Substitutions in a helical minibinder against an archaeal acetyltransferase

The target is ribosomal-protein-alanine N-acetyltransferase from a Thermoproteota archaeon. Its surface at this site mixes aromatic rings, charged side chains and loop backbone. The chemical problem is to cover the nonpolar parts without taking polar groups out of water and leaving them unpartnered. The structures and binding outcomes here are all computational predictions, and none has been measured in an experiment.

Target sequence: MPRVRRGRREDLEDIVRLELECFTSPYPPAFISYMLKSSTHTLLVCEVSGVTVGYAAGRIEGSRGHLLSICVSKRHRRRGLGRMLLKAMEEELKKKGAEEVYLEVREDNHAALSLYASAGYRQAGRIPWYYEDGCPAIVMRKSLKRMQAEPPQPPQADRLPPHLA

Starting binder, 86 residues: MPEERNERLISEMMLLLFRIFKAAKFLNRLIRKLVRLYEEGKDDSEEFKKAREQYKEAMKVLAEVEAEFKETKREFLKNNGREELF

Folding the sequences together gives this model.
């Protein structure tokens, strides 16, 4: 049975491996180590039979949560584990006071775009030349309030600069 | 809480540095492509013109990220009463 739990410092090497597997420009190990120690960051790992097969990283920014990374090992994809990690992260960020979650995703990452759309995220912006190959980022956002399916909010983009992977 | 603000600003600076590294990697690829095409005598080609346009636009994005980093650094120093250290 898949299990999601808080990441610990002992998970550093597994998270670094997952970053290398999932991303062409993985976060440096020093940043991952910093996030594991930080009170404003939440790292979650997903285990299958005691093996770490995915992780997610998020940050609380006042009343906004920011999904920084989400990754599932290639062998374990398409089994709902990414959705499980995303849901768990949204719950953790909500506990920390988040009223919405936002993220940046490659415009050409159709699997991730579909995952976020099916999870209730909507496109809120686009940042040209965001990734190392020149690919734009799509900014996506989801309200965590019970009553809201918020439309894209262009005026808030002025106050909330897009600046993360 | 001051400690949470400091952690947020530190995290922000680290993430902006990561964006700067990504932009620098892309610019290096474009520079190598432009040099290669020039050495092959293809500096009038559409491929060269496109790469040059990409380089100019990527340089603008890099400047914007660097400016954001400087502003975040200034905020961090202001909050810690050490504007003159950096």
């Amino acid at each position: 049975m898949p299990r999601v739990r808080r990441g610990r410092r002992e998970d550093l090497e597994d998270i670094v491996r997952l970053e290398l597997e999932c991303f062409t420009s993985p976060y440096p190990p020093a940043f991952i180590s910093y996030m594991l120690k930080s009170s404003t960051h939440t790292l979650l790992v997903c285990e299958v039979s005691g093996v770490t097969v995915g992780y997610a990283a998020g940050r609380i920014e006042g009343s906004r949560g920011h999904l920084l990374s989400i990754c599932v090992s290639k062998r374990h994809r398409r089994r709902g584990l990414g959705r499980m990690l995303l849901k768990a992260m949204e719950e953790e960020l909500k506990k920390k006071g988040a009223e919405e979650v936002y993220l940046e995703v490659r415009e050409d990452n159709h699997a991730a775009l579909s995952l976020y759309a099916s999870a209730g995220y909507r496109q809120a912006g686009r940042i040209p030349w965001y990734y190392e190959d020149g690919c734009p980022a799509i900014v996506m956002r989801k309200s965590l309030k019970r009553m809201q399916a918020e439309p894209p909010q262009p005026p808030q983009a002025d106050r909330l600069p897009p600046h993360l992977a | 809480m001051p400690e949470e603000r400091n952690e947020r600003l530190i995290s922000e600076m680290m993430l902006l540095l990561f964006r700067i590294f990504k932009a620098a990697k892309f610019l290096n690829r474009l520079i190598r492509k432009l040099v290669r095409l020039y050495e092959e005598g293809k500096d009038d080609s559409e491929e060269f013109k496109k790469a040059r346009e990409q380089y100019k636009e990527a340089m603008k994005v890099l400047a914007e990220v660097e400016a954001e980093f400087k502003e975040t650094k200034r905020e961090f120093l202001k909050n810690n009463g050490r504007e003159e250290l950096f």

The starting binder has no reliably modeled position on the target. It serves as the current lead until a mutant outranks it, and each mutant is built on the lead of the moment.

1. For R19Q, the model expects binding to fall. The substitution removes a positive charge from the binder's first helix. Neither version docks convincingly, so there are no dependable contacts to explain the difference. The starting binder remains the lead.

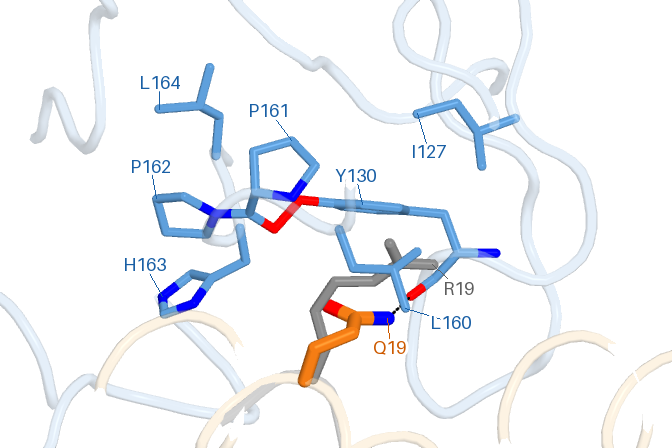
R19Q near target I127, Y130 and H163, with the old side chain in gray, the new one in orange and target residues in blue. Only one of the repeated predictions is pictured each time, with dashes for its possible hydrogen bonds; the text counts only contacts that most of the models share.

2. R8L is predicted to improve binding greatly. The binder now takes a defined position, with L8 of its first helix lying against target strand residues R59 and E61. Leucine can cover the hydrocarbon stems of these charged side chains, whereas arginine may have been repelled by target R59. This mutant becomes the current lead.

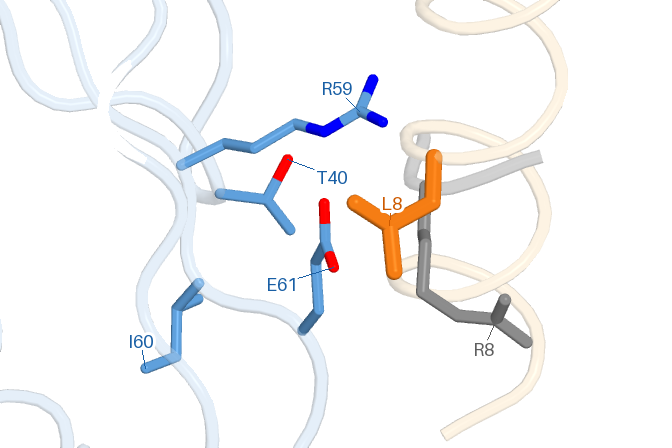
R8L with target T40, R59, I60 and E61.

3. Next to the current lead, the M14Q/R19Y mutant is expected to bind worse. In the first helix, M14 rests on target A30, F31 and Y34, while Q14 reaches only F31. Y19 keeps the arginine's contact with target Y130, adds I127 and hydrogen-bonds to the backbone of P128. A polar amide on a nonpolar patch may cost more than the tyrosine gains, though the two effects cannot be separated. Neither substitution is kept.

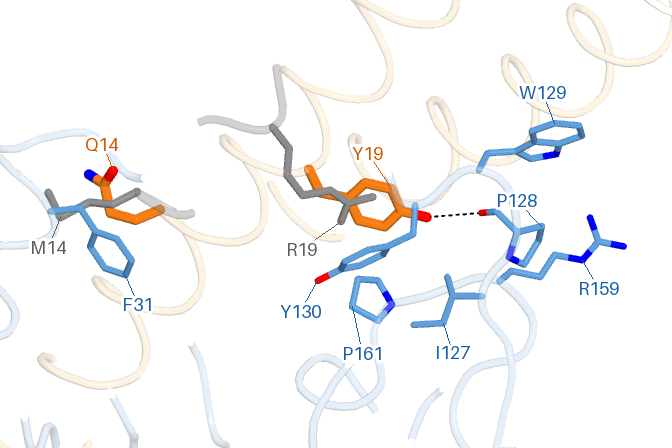
M14Q and R19Y with target F31, I127, P128 and Y130.

4. For L8Q, the model expects binding to fall. Glutamine still meets target E61 but lets go of R59. Although binder L15 gains a contact with target L68, the result suggests that position 8 is better served by a nonpolar side chain. Leucine stays.

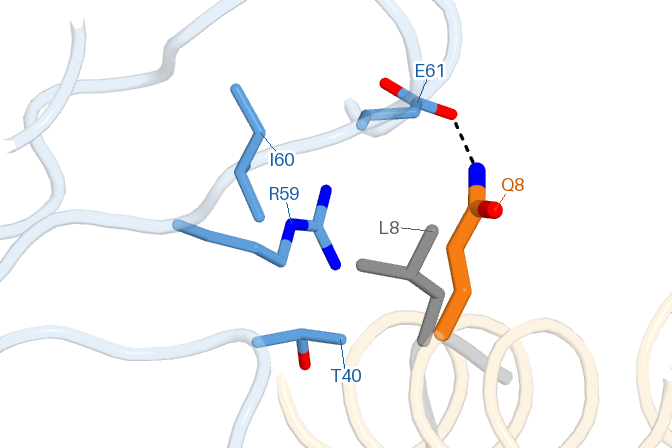
L8Q with target T40, R59, I60 and E61.

5. L8Y with S11E is predicted to weaken binding sharply. In the lead, L8 covers target R59 and E61, and S11, a helical turn away, hydrogen-bonds to target H41 and R59. The mutant has no trustworthy docked position. Both new side chains are larger and may crowd the target's strands, but either could be responsible. Both are dropped.

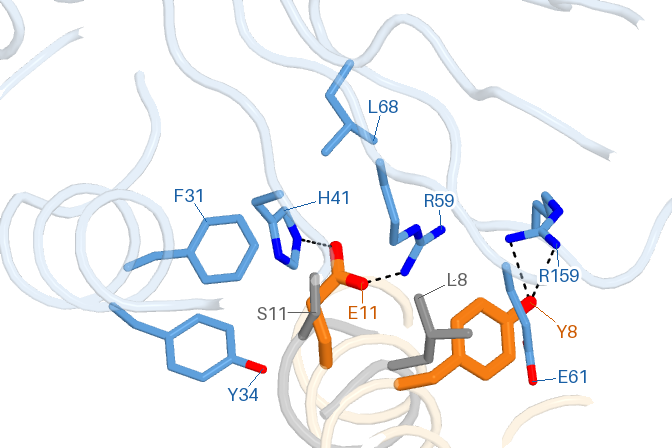
L8Y and S11E with target H41, R59 and E61.

6. Compared with the current lead, the F18H mutant is predicted to bind better. F18, in the first helix, lies along the target loop from S25 to P28. Histidine keeps the contacts with S25 and Y27 and adds hydrogen bonds to the backbone of S25 and P26, probably satisfying polar groups that a phenyl ring can only cover. Binder K25 also gains a hydrogen bond to target S25, and binder R29 reaches target D133. This is the new lead.

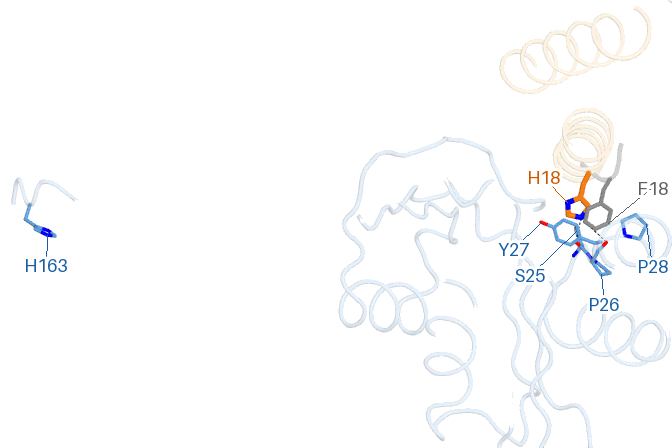
F18H with target S25, P26, Y27 and P28.

7. For L8M with H18Y, the model expects binding to fall steeply. M8 only grazes target R59 and I60, where leucine sat against R59. Y18 retains the hydrogen bond to the backbone of target S25 and touches P28, but loses the bond to P26. Binder E7, K25 and R29 also lose contacts, so the pair may unsettle much of the helix. The lead is unchanged.

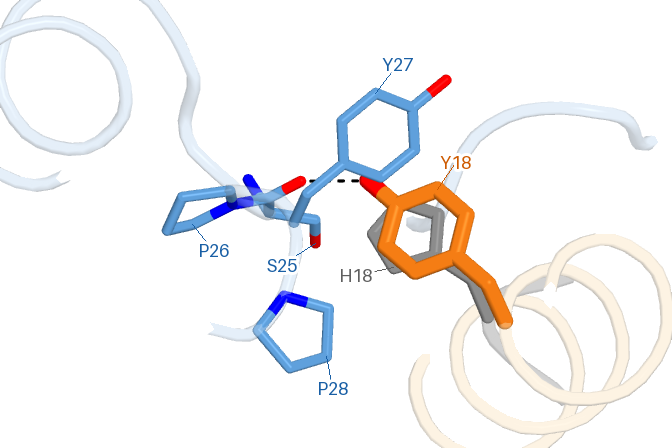
H18Y with target S25, P26, Y27 and P28.

8. L8A with F26L weakens predicted binding. Alanine scarcely reaches target R59. Farther along the first helix, F26 lies against target W129 and E132 to G134, with a backbone-to-backbone hydrogen bond to E132. Leucine loses both that bond and W129. Binder E12 also comes close to the like charge of target E61. Both smaller side chains plausibly give up useful contact, and neither is retained.

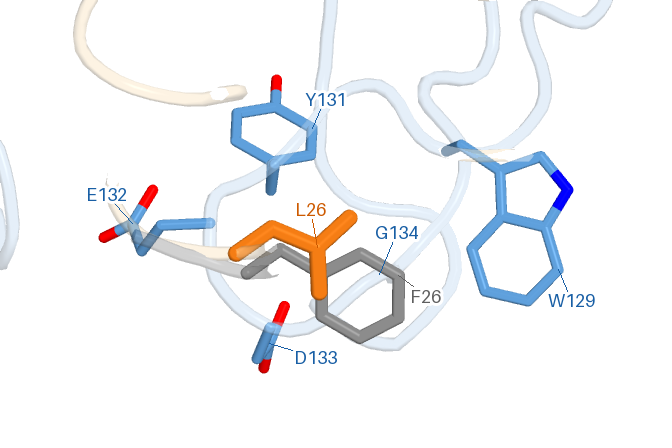
F26L with target W129, E132, D133 and G134.

9. Next to the current lead, the L15K/E57Y mutant is expected to bind far worse. Binder L15 sits among target Y27, F31 and L68, and E57, on the second helix, touches target W129. With both substitutions the model cannot place the binder reliably. Burying lysine's charge in a nonpolar cluster is a likely cause, although the tyrosine may contribute. The lead stands.

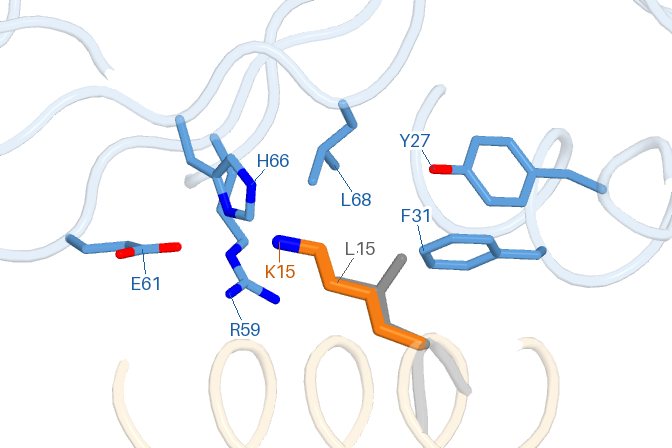
L15K, with the mutant overlaid on the earlier design's pose, near target Y27, F31 and L68.

10. For E4A, the model expects binding to hold roughly steady. E4, near the start of the first helix, rests on target T40, which alanine only brushes. Binder L8 also slips off target R59. The glutamate seems to contribute little, but removing it brings no clear gain, so it stays.

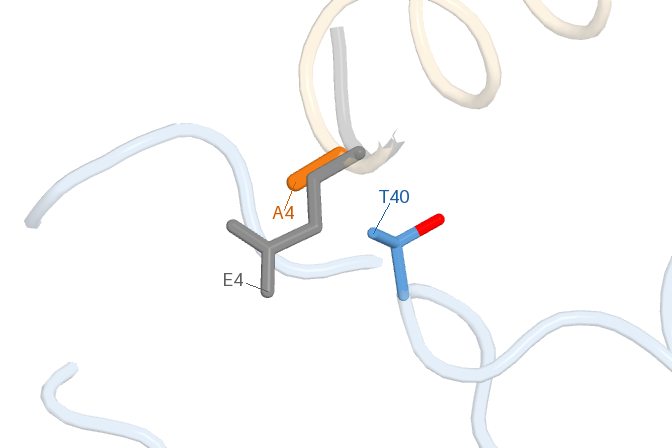
E4A with target T40.

11. R19M is predicted to weaken binding greatly. Arginine lies against target Y130, while methionine makes only a glancing contact. Binder L8 gains target T40, but binder E7 loses its contact and a hydrogen bond there, and binder R29 leaves target D133. Losses at both ends suggest that the helix shifts, though the local change hardly explains so large a drop. The mutant is set aside.

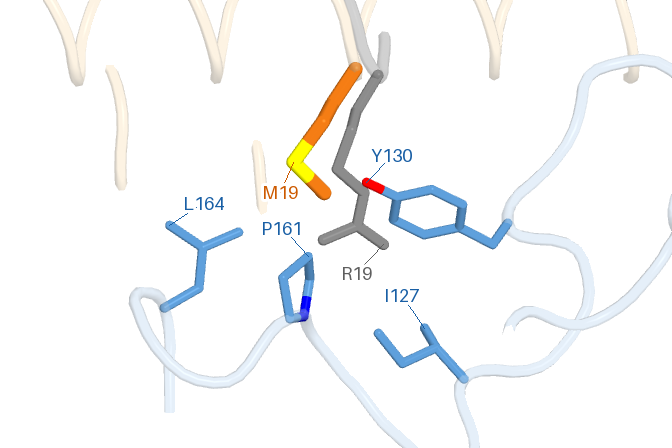
R19M with target I127, Y130, P161 and L164.

12. Against the current lead, the M14F/E68Q mutant is predicted to bind better. In this lead M14 touches only target F31, whereas F14 spans A30, F31 and Y34, a helical face suited to a broad nonpolar ring. Binder position 68, on the second helix, makes no lasting target contact with either side chain. The contacts point to F14, but an effect of removing the glutamate's charge cannot be excluded. Both substitutions go forward.

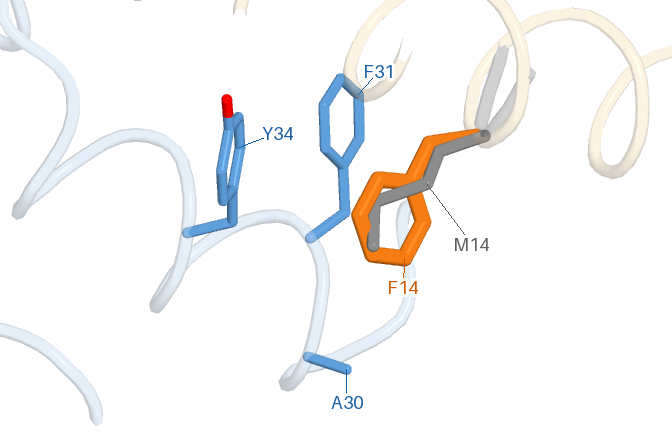
M14F with target A30, F31 and Y34.

13. For E7I with F26H, the model expects binding to fall. Binder E7 hydrogen-bonds to side chains and backbone in the target loop of S38, S39 and T40. Isoleucine cannot do this, though it keeps the backbone hydrogen bond to target Y34 and rests against that residue. H26 preserves the contacts of F26, so the lost polar network is the likelier cause. Neither substitution is adopted.

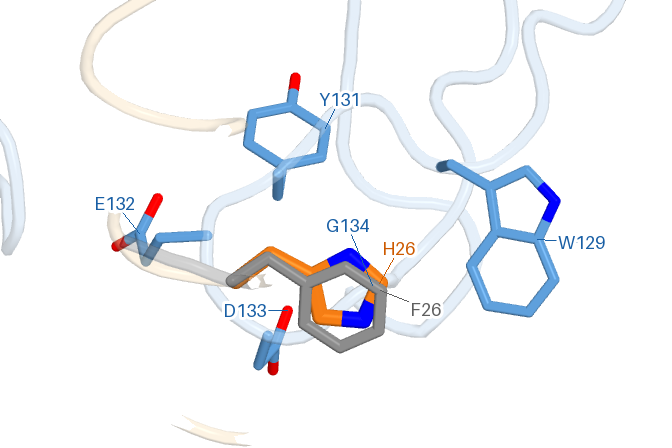
F26H with target W129, E132, D133 and G134.

14. L15V has little predicted effect on binding. The shorter valine keeps target F31 but no longer reaches Y27 or L68. A nonpolar contact with F31 may be enough at this position. The lead keeps leucine.

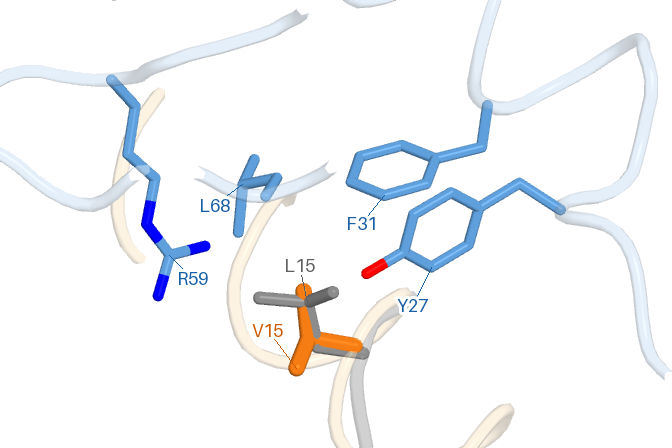
L15V with target Y27, F31 and L68.

15. Next to the current lead, the L8E/Q68V mutant is expected to bind worse. E8 gives up leucine's contact with target E61 and only skims R59, forming no salt bridge. Binder E7 also loses some contact with target T40, while binder position 68 still has no steady partner. Repulsion from target E61 is a plausible explanation, though the valine is not tested alone. Both are discarded.

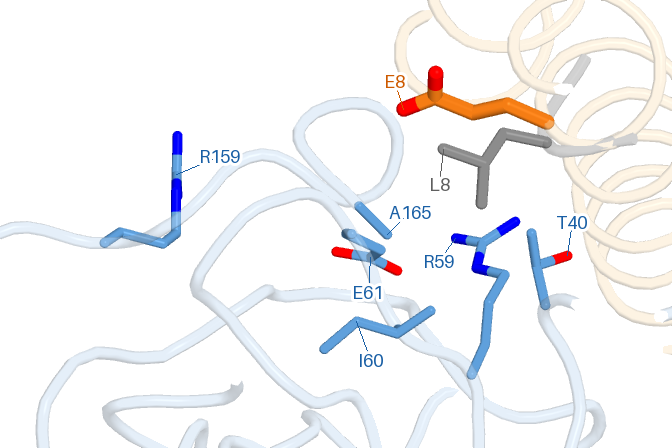
L8E with target T40, R59, I60 and E61.

16. For R29V, the model expects binding to stay about level. R29, late in the first helix, touches target D133, and valine has no persistent target contact. Despite the opposite charges, this pairing appears dispensable, perhaps because it lies at the edge of the interface. The lead is unchanged.

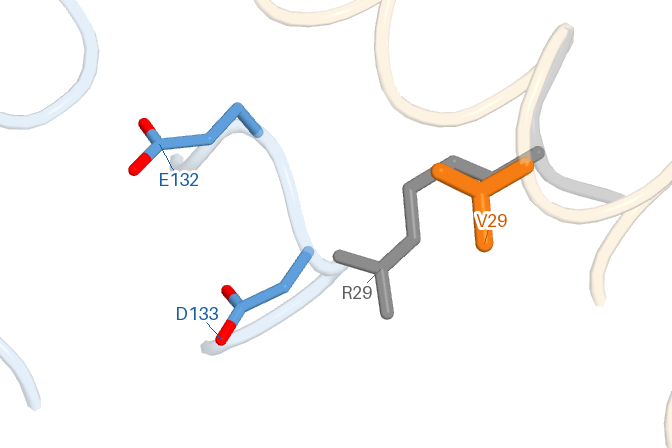
R29V with target E132 and D133.

17. R19Q with V61F improves predicted binding. Q19 keeps the arginine's contact with target Y130 and adds a hydrogen bond to its backbone. On the second helix, V61 touches only target W129, while F61 covers I127, W129 and Y130. Binder H18 also regains a hydrogen bond to the backbone of target P26. Either substitution may help: R19Q alone fared worse in mutant 1, but that binder lacked a defined position. Both are carried forward.

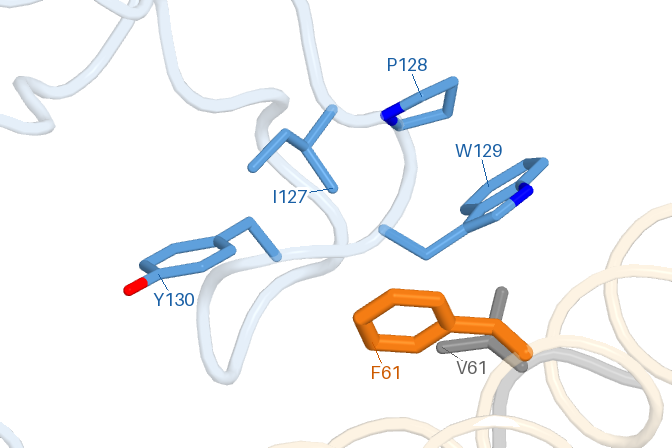
V61F with target I127, P128, W129 and Y130.

Mutant 17 is the best design overall. It carries R8L, M14F, F18H, R19Q, V61F and E68Q, has a confidently modeled interface, and is predicted to bind far better than the starting binder.

Final sequence: MPEERNELLISEMFLLLHQIFKAAKFLNRLIRKLVRLYEEGKDDSEEFKKAREQYKEAMKFLAEVEAQFKETKREFLKNNGREELF

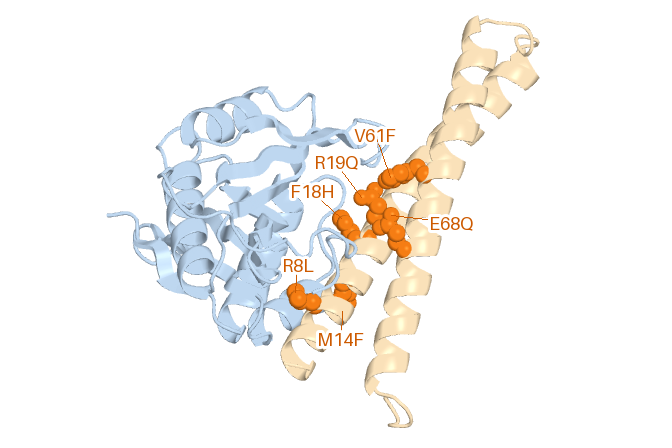
The final complex, with the target in pale blue, the binder in pale orange and side chains that differ from the start as orange spheres.

The predictions favor a first helix that alternates nonpolar contacts with well-placed hydrogen bonds. Binder position 8 prefers leucine against target R59 and E61. Position 14 suits phenylalanine over target A30, F31 and Y34, and position 15 accepts leucine or valine against target F31. Aromatic rings at binder positions 26 and 61 meet the target region around W129, though their support comes from paired substitutions.

Among the polar contacts, histidine at binder position 18 has the clearest support, bonding to the backbone of target S25 and P26. The favored design also pairs binder E7 with target S38 to T40, S11 with target H41 and R59, E12 with target R59, and Q19 with the backbone of target Y130. Binder positions 4 and 29 appear tolerant. The predictions argue against arginine or glutamine at position 8 and methionine at 19. Less directly, they argue against a polar side chain at 14, a charge at 15, a larger side chain at 11 and a nonpolar one at 7.